What a Small Binder Meets on a MarR-Family Regulator

The surface to be covered is a patch where helices meet loops on a bacterial protein. Part of it is greasy, part carries positive charge, and a short glycine-containing loop runs along each side of the contact. The protein is a transcriptional regulator of the MarR family, from Micrococcales, and the sequence shown may be one domain of it. MarR-family proteins are typically DNA-binding regulators of gene expression. The binder is a 70-residue minibinder made of helices joined by loops. Nobody has measured binding here: the structures and the effects described are all computed.

The target sequence: MDAKNLHALDDAIHSFRIATQRPSYHRWILDGLGFDGGIASVRVLRAVARLTTDDGGPSIGRVAAELGVKHSTASRLIDNTVKGSLLVKSVCGDDKRHTRLSLSAQGDAVLEQATVRRRQVIAEATADWDDHDVTKLAELLHRLSFSIDERFVQS
The starting binder: GLSEAERARVRYYIEAGAEFFGIPPERQPEMSDAEIRQLLEDYIDMGPPDPPVTEEKARQAREYLRELGQ

On the target, Ile39, Ala40 and Leu77 supply greasy surface, while Arg27, Arg43, Lys70 and Arg76 bring positive charge. Two binder helices do most of the work. From helix 1, Glu19 forms a salt bridge with the target's Arg27, Phe20 packs against His26, Ile39, Ala40 and Arg43, and Phe21 packs against Ala40 and Leu77. Phe20's backbone also hydrogen-bonds to the backbone of Ile39 and Ala40. From helix 3, Gln38 packs on Arg76, and Asp42 hydrogen-bonds to Thr73 and forms a salt bridge with Arg76. Asp45 packs on Val69, Lys70 and Thr73, and its side chain hydrogen-bonds to Thr73 and to the backbone of Lys70. Met46 packs on Thr73 and Leu77. In a loop, Pro52 rests against Ile18.

This starting binder is the first incumbent. Each mutant below is built on the incumbent of its moment and compared with it.

Suppose Q38D, D42I, D45F and P52F were present, three on helix 3 and one in the loop after it. Would this binder become a poorer binder of the target? Yes, a much poorer one by prediction, and the incumbent stays. The model finds no placement it trusts for this mutant, so there are no new contacts to read. What is at stake is clearer: Asp42 and Asp45 both bond to the target's Thr73, and Asp42 also pairs with Arg76. Isoleucine and phenylalanine carry no charge to offer that arginine or the nearby Lys70, which probably hurts.

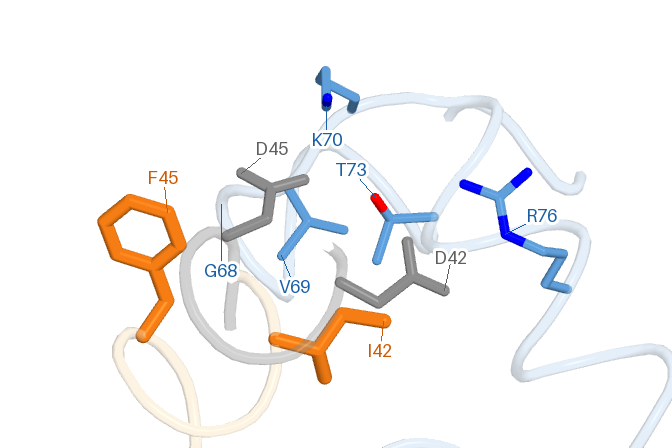
D45F and D42I, laid onto the earlier design's pose, near the target's Gly68, Val69, Lys70, Thr73 and Arg76, with the old side chains gray, the new ones orange and the target's residues blue. The close-ups each come from a single predicted structure, whose polar contacts are dashed; the discussion ignores those that don't recur across predictions.

Does the trio E19M, F21T and D42K strengthen how the binder holds onto the target? No, predicted binding gets far weaker, and the incumbent is kept. Again the model settles on no reliable pose. In the incumbent, Glu19 and Asp42 pair with the target's Arg27 and Arg76, and Phe21 covers Ala40 and Leu77. The likeliest trouble is charge: methionine has none, and lysine sets a positive group where Arg76 is already positive.

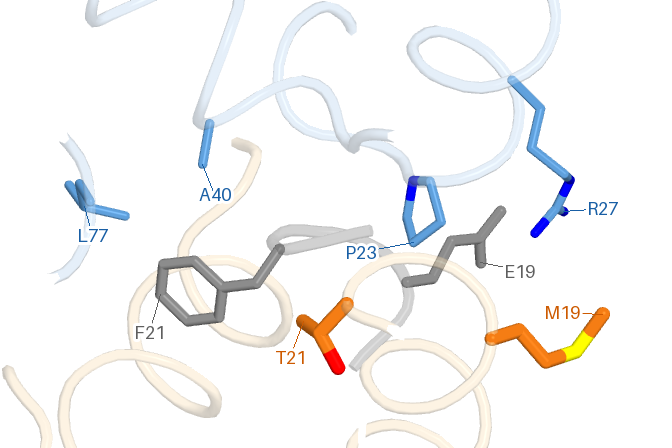
E19M and F21T, laid onto the earlier design's pose, near the target's Pro23, Arg27, Ala40 and Leu77.

What happens to affinity for the target when F21W, Q38E, D42E and D45R are introduced into the binder together? Predicted affinity falls sharply, so the incumbent holds its place. The mutant's pose can't be trusted. D42E keeps its negative charge, but D45R reverses one, putting arginine in place of an aspartate that sits against the target's Lys70. Repulsion there is a reasonable suspicion, though four mutations arrive at once and none can be singled out.

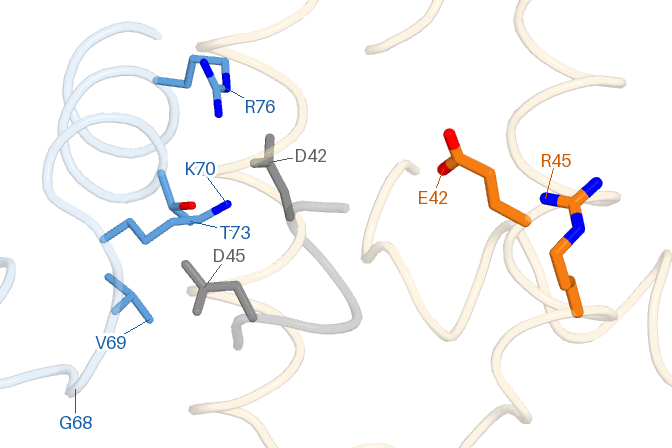
D45R and D42E, laid onto the earlier design's pose, near the target's Gly68, Val69, Lys70, Thr73 and Arg76.

Would you expect F21Y with Q38H to loosen this binder's hold on the target? Yes, the computed hold loosens badly, and the incumbent survives. Both mutations look modest, yet the model loses confidence in the pose. Phe21 sits against the target's Ala40 and Leu77, and tyrosine adds a polar hydroxyl to that ring, which may suit greasy surroundings less well. Gln38, which packs on Arg76, changes too, so the blame stays shared.

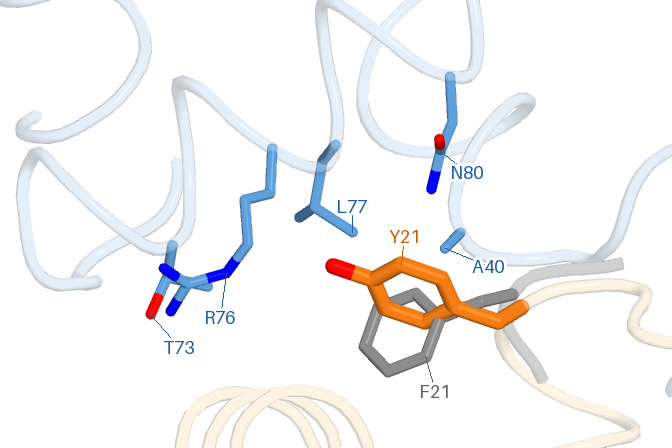
F21Y near the target's Ala40, Thr73, Arg76, Leu77 and Asn80.

Suppose G47L, at the end of helix 3, and P51F, in the following loop, were present. Would this binder become a poorer binder of the target? No, a better one by prediction, and this mutant becomes the incumbent. Gly47 makes no lasting contact with the target, whereas Leu47 packs on the target's Gln21. Phe51, like the proline before it, makes none. The added bulk at position 47 is the visible gain, but the two mutations are not separated.

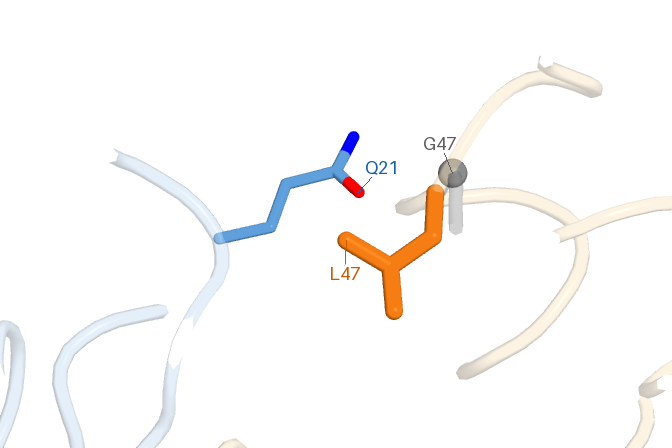
G47L near the target's Gln21.

Does combining Q38F, L47F and D50N strengthen how the binder holds onto the target? No, predicted binding becomes much weaker, and the incumbent remains. No dependable pose emerges. Before the change, Gln38 lies on the target's Arg76, Leu47 on Gln21, and Asp50 only grazes His14, Arg17, Ile18 and Gln21. Phenylalanine is larger than leucine and may crowd position 47, but the model offers no contacts to confirm it.

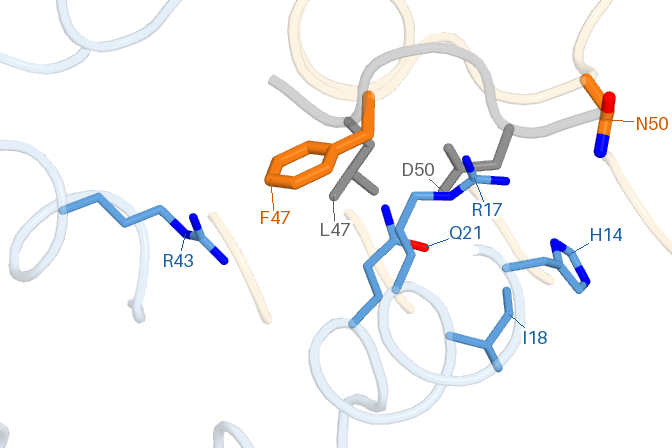
L47F and D50N near the target's His14, Arg17, Ile18, Gln21 and Arg43.

What happens to affinity for the target when E19R, Q38R, D45K and F51Y are introduced into the binder? Predicted affinity drops steeply; the incumbent goes on unchanged. The model can't place the mutant with confidence. Three of the mutations add positive charge, and they do so where the incumbent's residues face the target's Arg27, Arg76 and Lys70. Like charges repel, which is probably a large part of the problem.

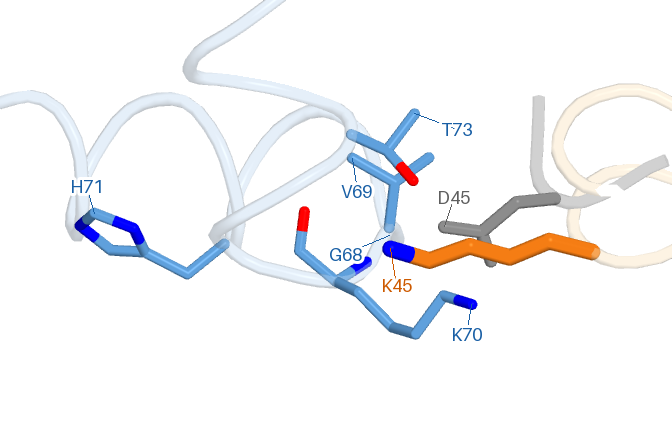
D45K, laid onto the earlier design's pose, near the target's Gly68, Val69, Lys70, His71 and Thr73.

Would you expect G22A, Q38N, V53G and T54K to loosen this binder's hold on the target? Yes, by prediction it loosens greatly, and the incumbent is retained. The pose is unreliable once more. Val53 and Thr54 have no lasting contact to lose, and Gly22 only brushes the target's Gly37 and Gly38. Gln38 does pack on Arg76, and asparagine is shorter, so it may reach that arginine less well.

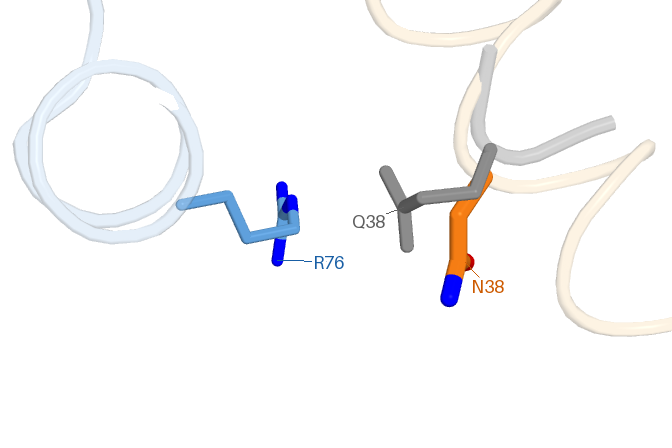
Q38N, laid onto the earlier design's pose, near the target's Arg76.

Suppose P49I, in the loop after helix 3, and E56D, on helix 4, were present. Would this binder become a poorer binder of the target? No, about as good as before, the model predicts, and the incumbent is not replaced. Neither position has a steady contact with the target before or after the change, which fits the flat result.

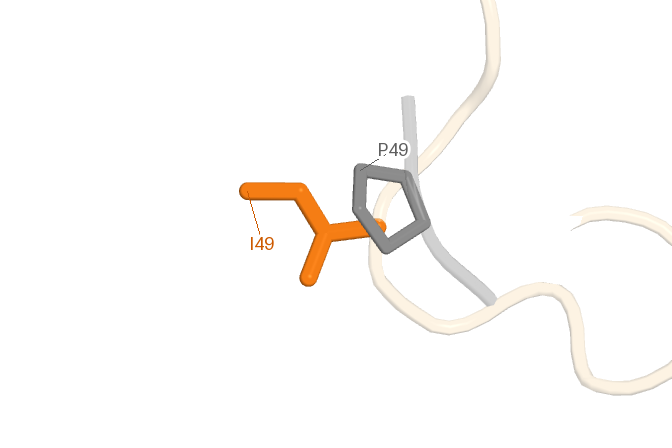
P49I, with no target residue close enough to be drawn.

Does the set A18V, P29A, P48G and R62A strengthen how the binder holds onto the target? Yes, it is predicted to strengthen binding, and this mutant takes over as the incumbent. The four lie on helix 1, on helix 2, in the loop after helix 3, and on helix 4. None makes a steady contact with the target, before or after. The contacts therefore don't explain the gain, and nothing shows which mutation matters.

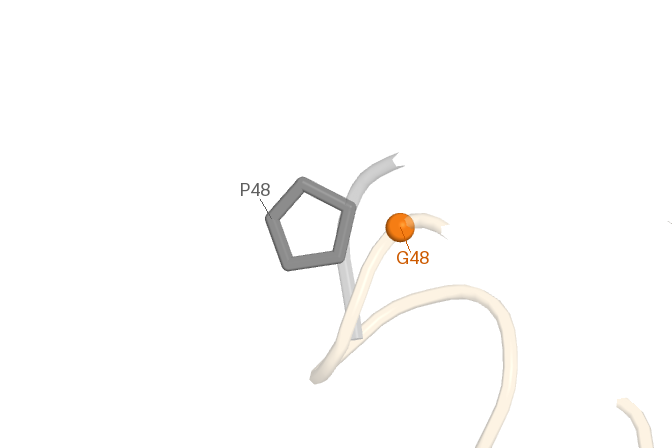
P48G, with no target residue close enough to be drawn.

What happens to affinity for the target when F20W and F21H are introduced into the binder? Predicted affinity falls a long way, and the incumbent stands. Here the contacts can be compared. Trp20 keeps the backbone hydrogen bonds to the target's Ile39 and Ala40 and packs on both and on Leu77, but loses His26 and Arg43. His21 only skims Gly37, Gly38, Leu77 and Asn80. Met46 moves off Thr73 and Leu77 and onto Leu67. Histidine is more polar than phenylalanine, a likely handicap against Ala40 and Leu77.

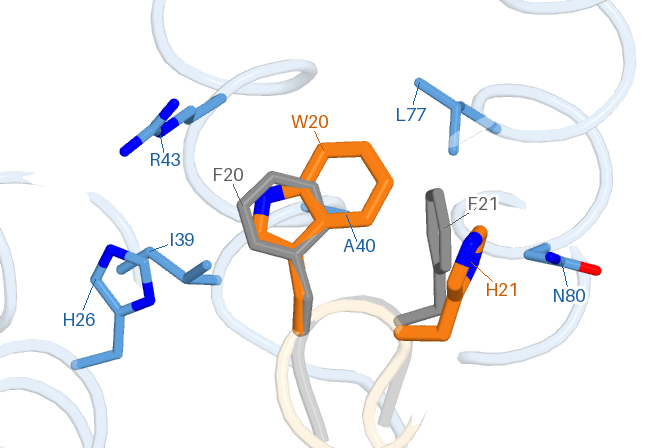
F20W and F21H near the target's His26, Ile39, Ala40, Arg43, Leu77 and Asn80.

Would you expect E19W, G22H and M46A to loosen this binder's hold on the target? Yes, much looser by prediction, and the incumbent carries on. Some contact is actually gained: Trp19 packs on the target's His26 as well as Arg27, and His22 packs on Asp36, Gly37 and Gly38. But the salt bridge to Arg27 is gone. Met46, which in the incumbent packs on Val69, Thr73 and Leu77, gives way to an alanine that just grazes Arg43 and Val69. Alanine is probably too small to fill that space.

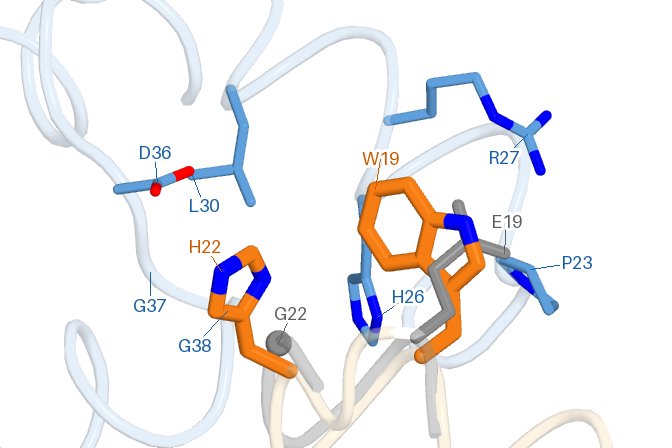
E19W and G22H near the target's Pro23, His26, Arg27, Leu30, Asp36, Gly37 and Gly38.

Suppose E19I and F20H, neighbors on helix 1, were present. Would this binder become a poorer binder of the target? Yes, a plainly poorer one by prediction, so the incumbent stays put. Ile19 packs on the target's Pro23 and Arg27 but can't form the salt bridge, having no charge. His20 keeps the backbone hydrogen bonds and its packing on Ile39 and Ala40, while losing His26 and Arg43. On helix 3, Asp45 and Met46 both stop packing on Thr73, though Met46 picks up Arg43.

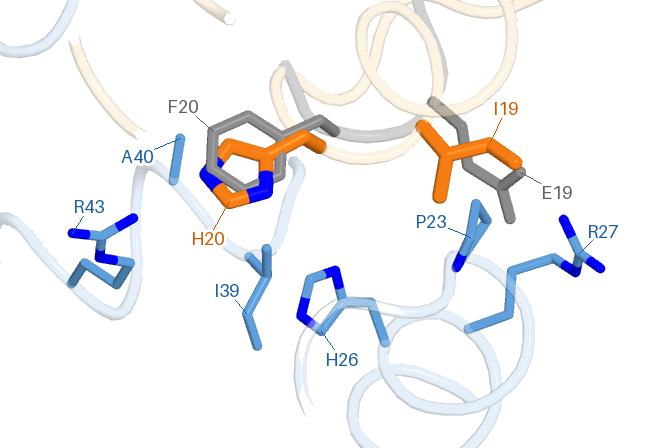
F20H and E19I near the target's Pro23, His26, Arg27, Ile39, Ala40 and Arg43.

Does the group Y13R, L47M, A58L and A62R strengthen how the binder holds onto the target? No, predicted binding gets weaker, and the incumbent is unchanged. Met47 still packs on the target's Gln21, as Leu47 does, and the other three positions have no steady contact either way. The one recorded loss is Met46's packing on Thr73. That is thin evidence, and the cause stays open.

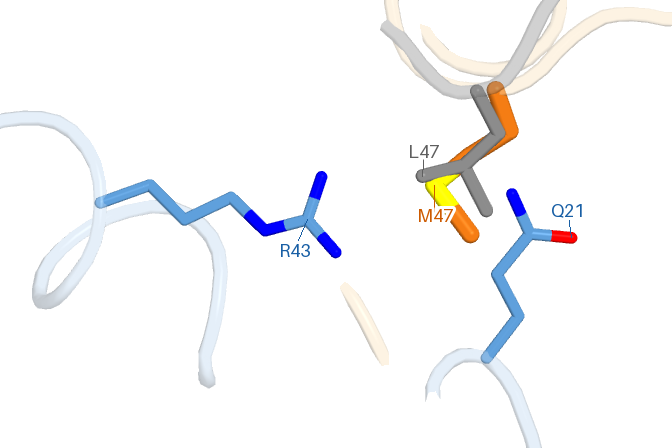
L47M near the target's Gln21 and Arg43.

What happens to affinity for the target when E19W, F21I, G22V and D42E are introduced into the binder? Predicted affinity collapses, and the incumbent remains in place. No credible pose is found. Glu19 and Phe21 hold the target's Arg27 and the Ala40–Leu77 patch, and Asp42 serves Thr73 and Arg76. Isoleucine stays greasy but lacks phenylalanine's flat aromatic ring, which may matter, although three other positions change alongside it.

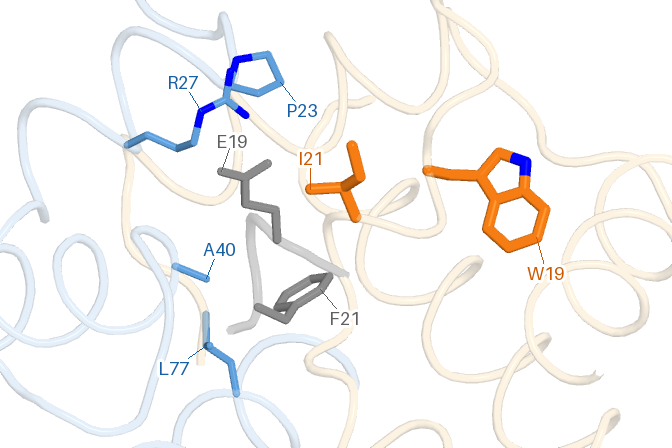
F21I and E19W, laid onto the earlier design's pose, near the target's Pro23, Arg27, Ala40 and Leu77.

Would you expect E19L, F20Y, Q38R and D42A to loosen this binder's hold on the target? Yes, the model has it loosening severely, and the incumbent is kept. It also gives no trustworthy pose. E19L and D42A remove the two negative charges that pair with the target's Arg27 and Arg76, and Q38R adds a positive one beside Arg76. That shift in charge is the most likely reason, with F20Y's share unknown.

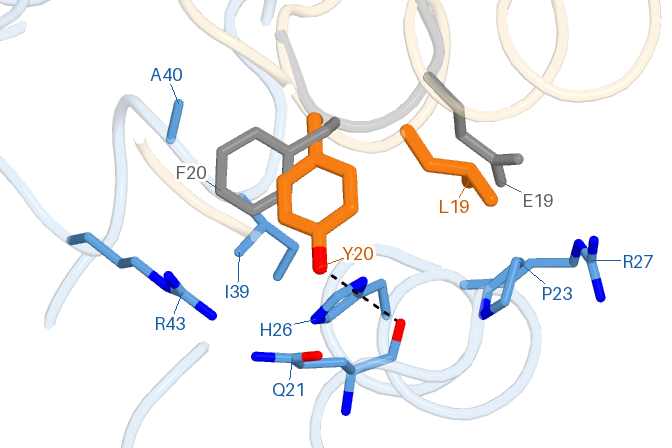
F20Y and E19L near the target's Gln21, Pro23, His26, Arg27, Ile39, Ala40 and Arg43.

Suppose F20H and D42Y were present. Would this binder become a poorer binder of the target? Yes, far poorer by prediction, and the incumbent holds. The pose is too uncertain to read. Tyrosine has no negative charge to pair with the target's Arg76, a probable cost. Histidine replaces the phenylalanine that packs on His26, Ile39, Ala40 and Arg43, so both helices are disturbed at once.

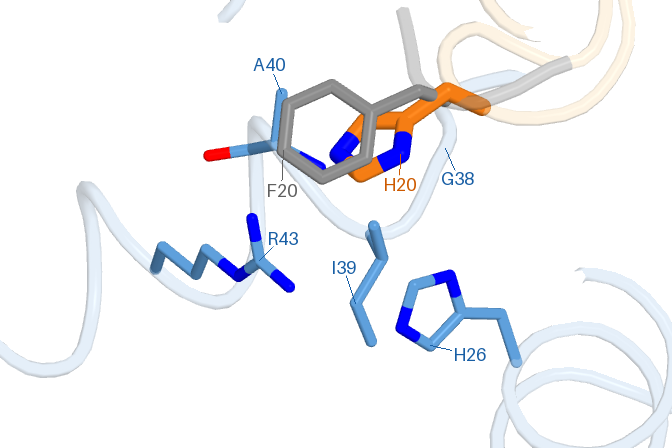
F20H near the target's His26, Gly38, Ile39, Ala40 and Arg43.

Does the trio G17A, P49I and E55D, spread over helix 1, the loop after helix 3, and helix 4, strengthen how the binder holds onto the target? Yes, predicted binding is stronger, and this mutant becomes the incumbent. None of the three positions has a steady contact with the target, before or after, so the interface doesn't account for the gain. P49I made no difference alongside E56D, but that was in an earlier incumbent.

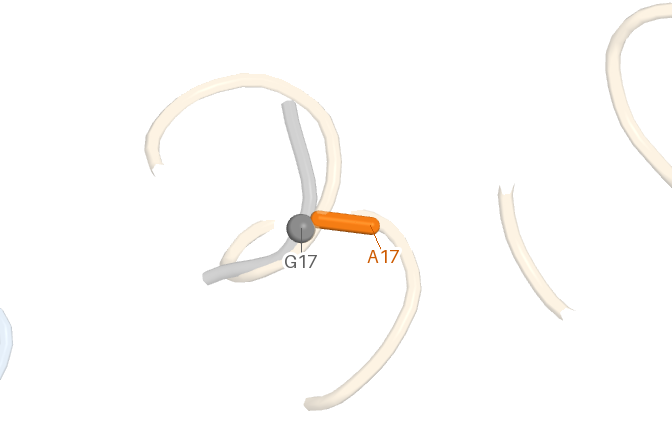
G17A, with no target residue close enough to be drawn.

What happens to affinity for the target when Y12R, E19Q, D45L and M46Q are introduced into the binder? Predicted affinity plunges, and the incumbent stays. The model has no firm pose to offer. Tyr12 only grazes the target's Pro23, but the other three are working residues. Glutamine at 19 and leucine at 45 each give up a negative charge near Arg27 and Lys70, which is likely to be costly.

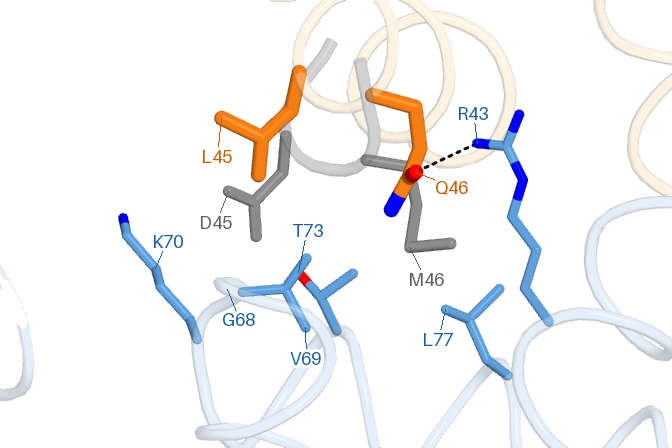
M46Q and D45L near the target's Arg43, Gly68, Val69, Lys70, Thr73 and Leu77.

The overall best is therefore the mutant that brought in G17A, P49I and E55D on top of the two earlier gains. It is predicted to bind far better than the starting binder, and its modelled interface is confident.

The final binder: GLSEAERARVRYYIEAAVEFFGIPPERQAEMSDAEIRQLLEDYIDMLGIDFPVTDEKARQAAEYLRELGQ

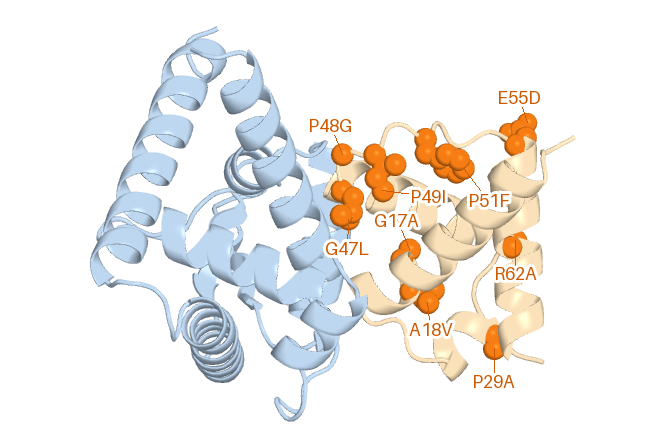
The whole final complex, with the target pale blue, the binder pale orange and the side chains that differ from the start shown as orange spheres.

What does this target want from a binder? The predictions favor keeping the original contact residues. At 19, glutamate answers the target's Arg27; uncharged and positive replacements all came in losing mutants. At 20 and 21, phenylalanines suit the greasy patch around Ile39, Ala40 and Leu77, and none of the other side chains tried there came out ahead. At 42 and 45, aspartates serve Thr73, Arg76 and Lys70. Even glutamate at 42 appeared only in losing mutants, so charge alone may not be enough. Met46 seems to need its length and greasiness.

Gln38 is harder to explain: it packs on Arg76, and acidic, basic, aromatic and smaller polar replacements all sat in losing mutants. At 47, leucine adds contact with Gln21, and neither phenylalanine nor methionine improved on it. Above all, the predictions advise against positive charge facing Arg27, Lys70 or Arg76.

Two of the three gains came entirely from positions without steady target contact, so such places are worth exploring, even if the contacts can't say why. Every mutant here combined mutations, so each of these lessons is a lean, not a proof.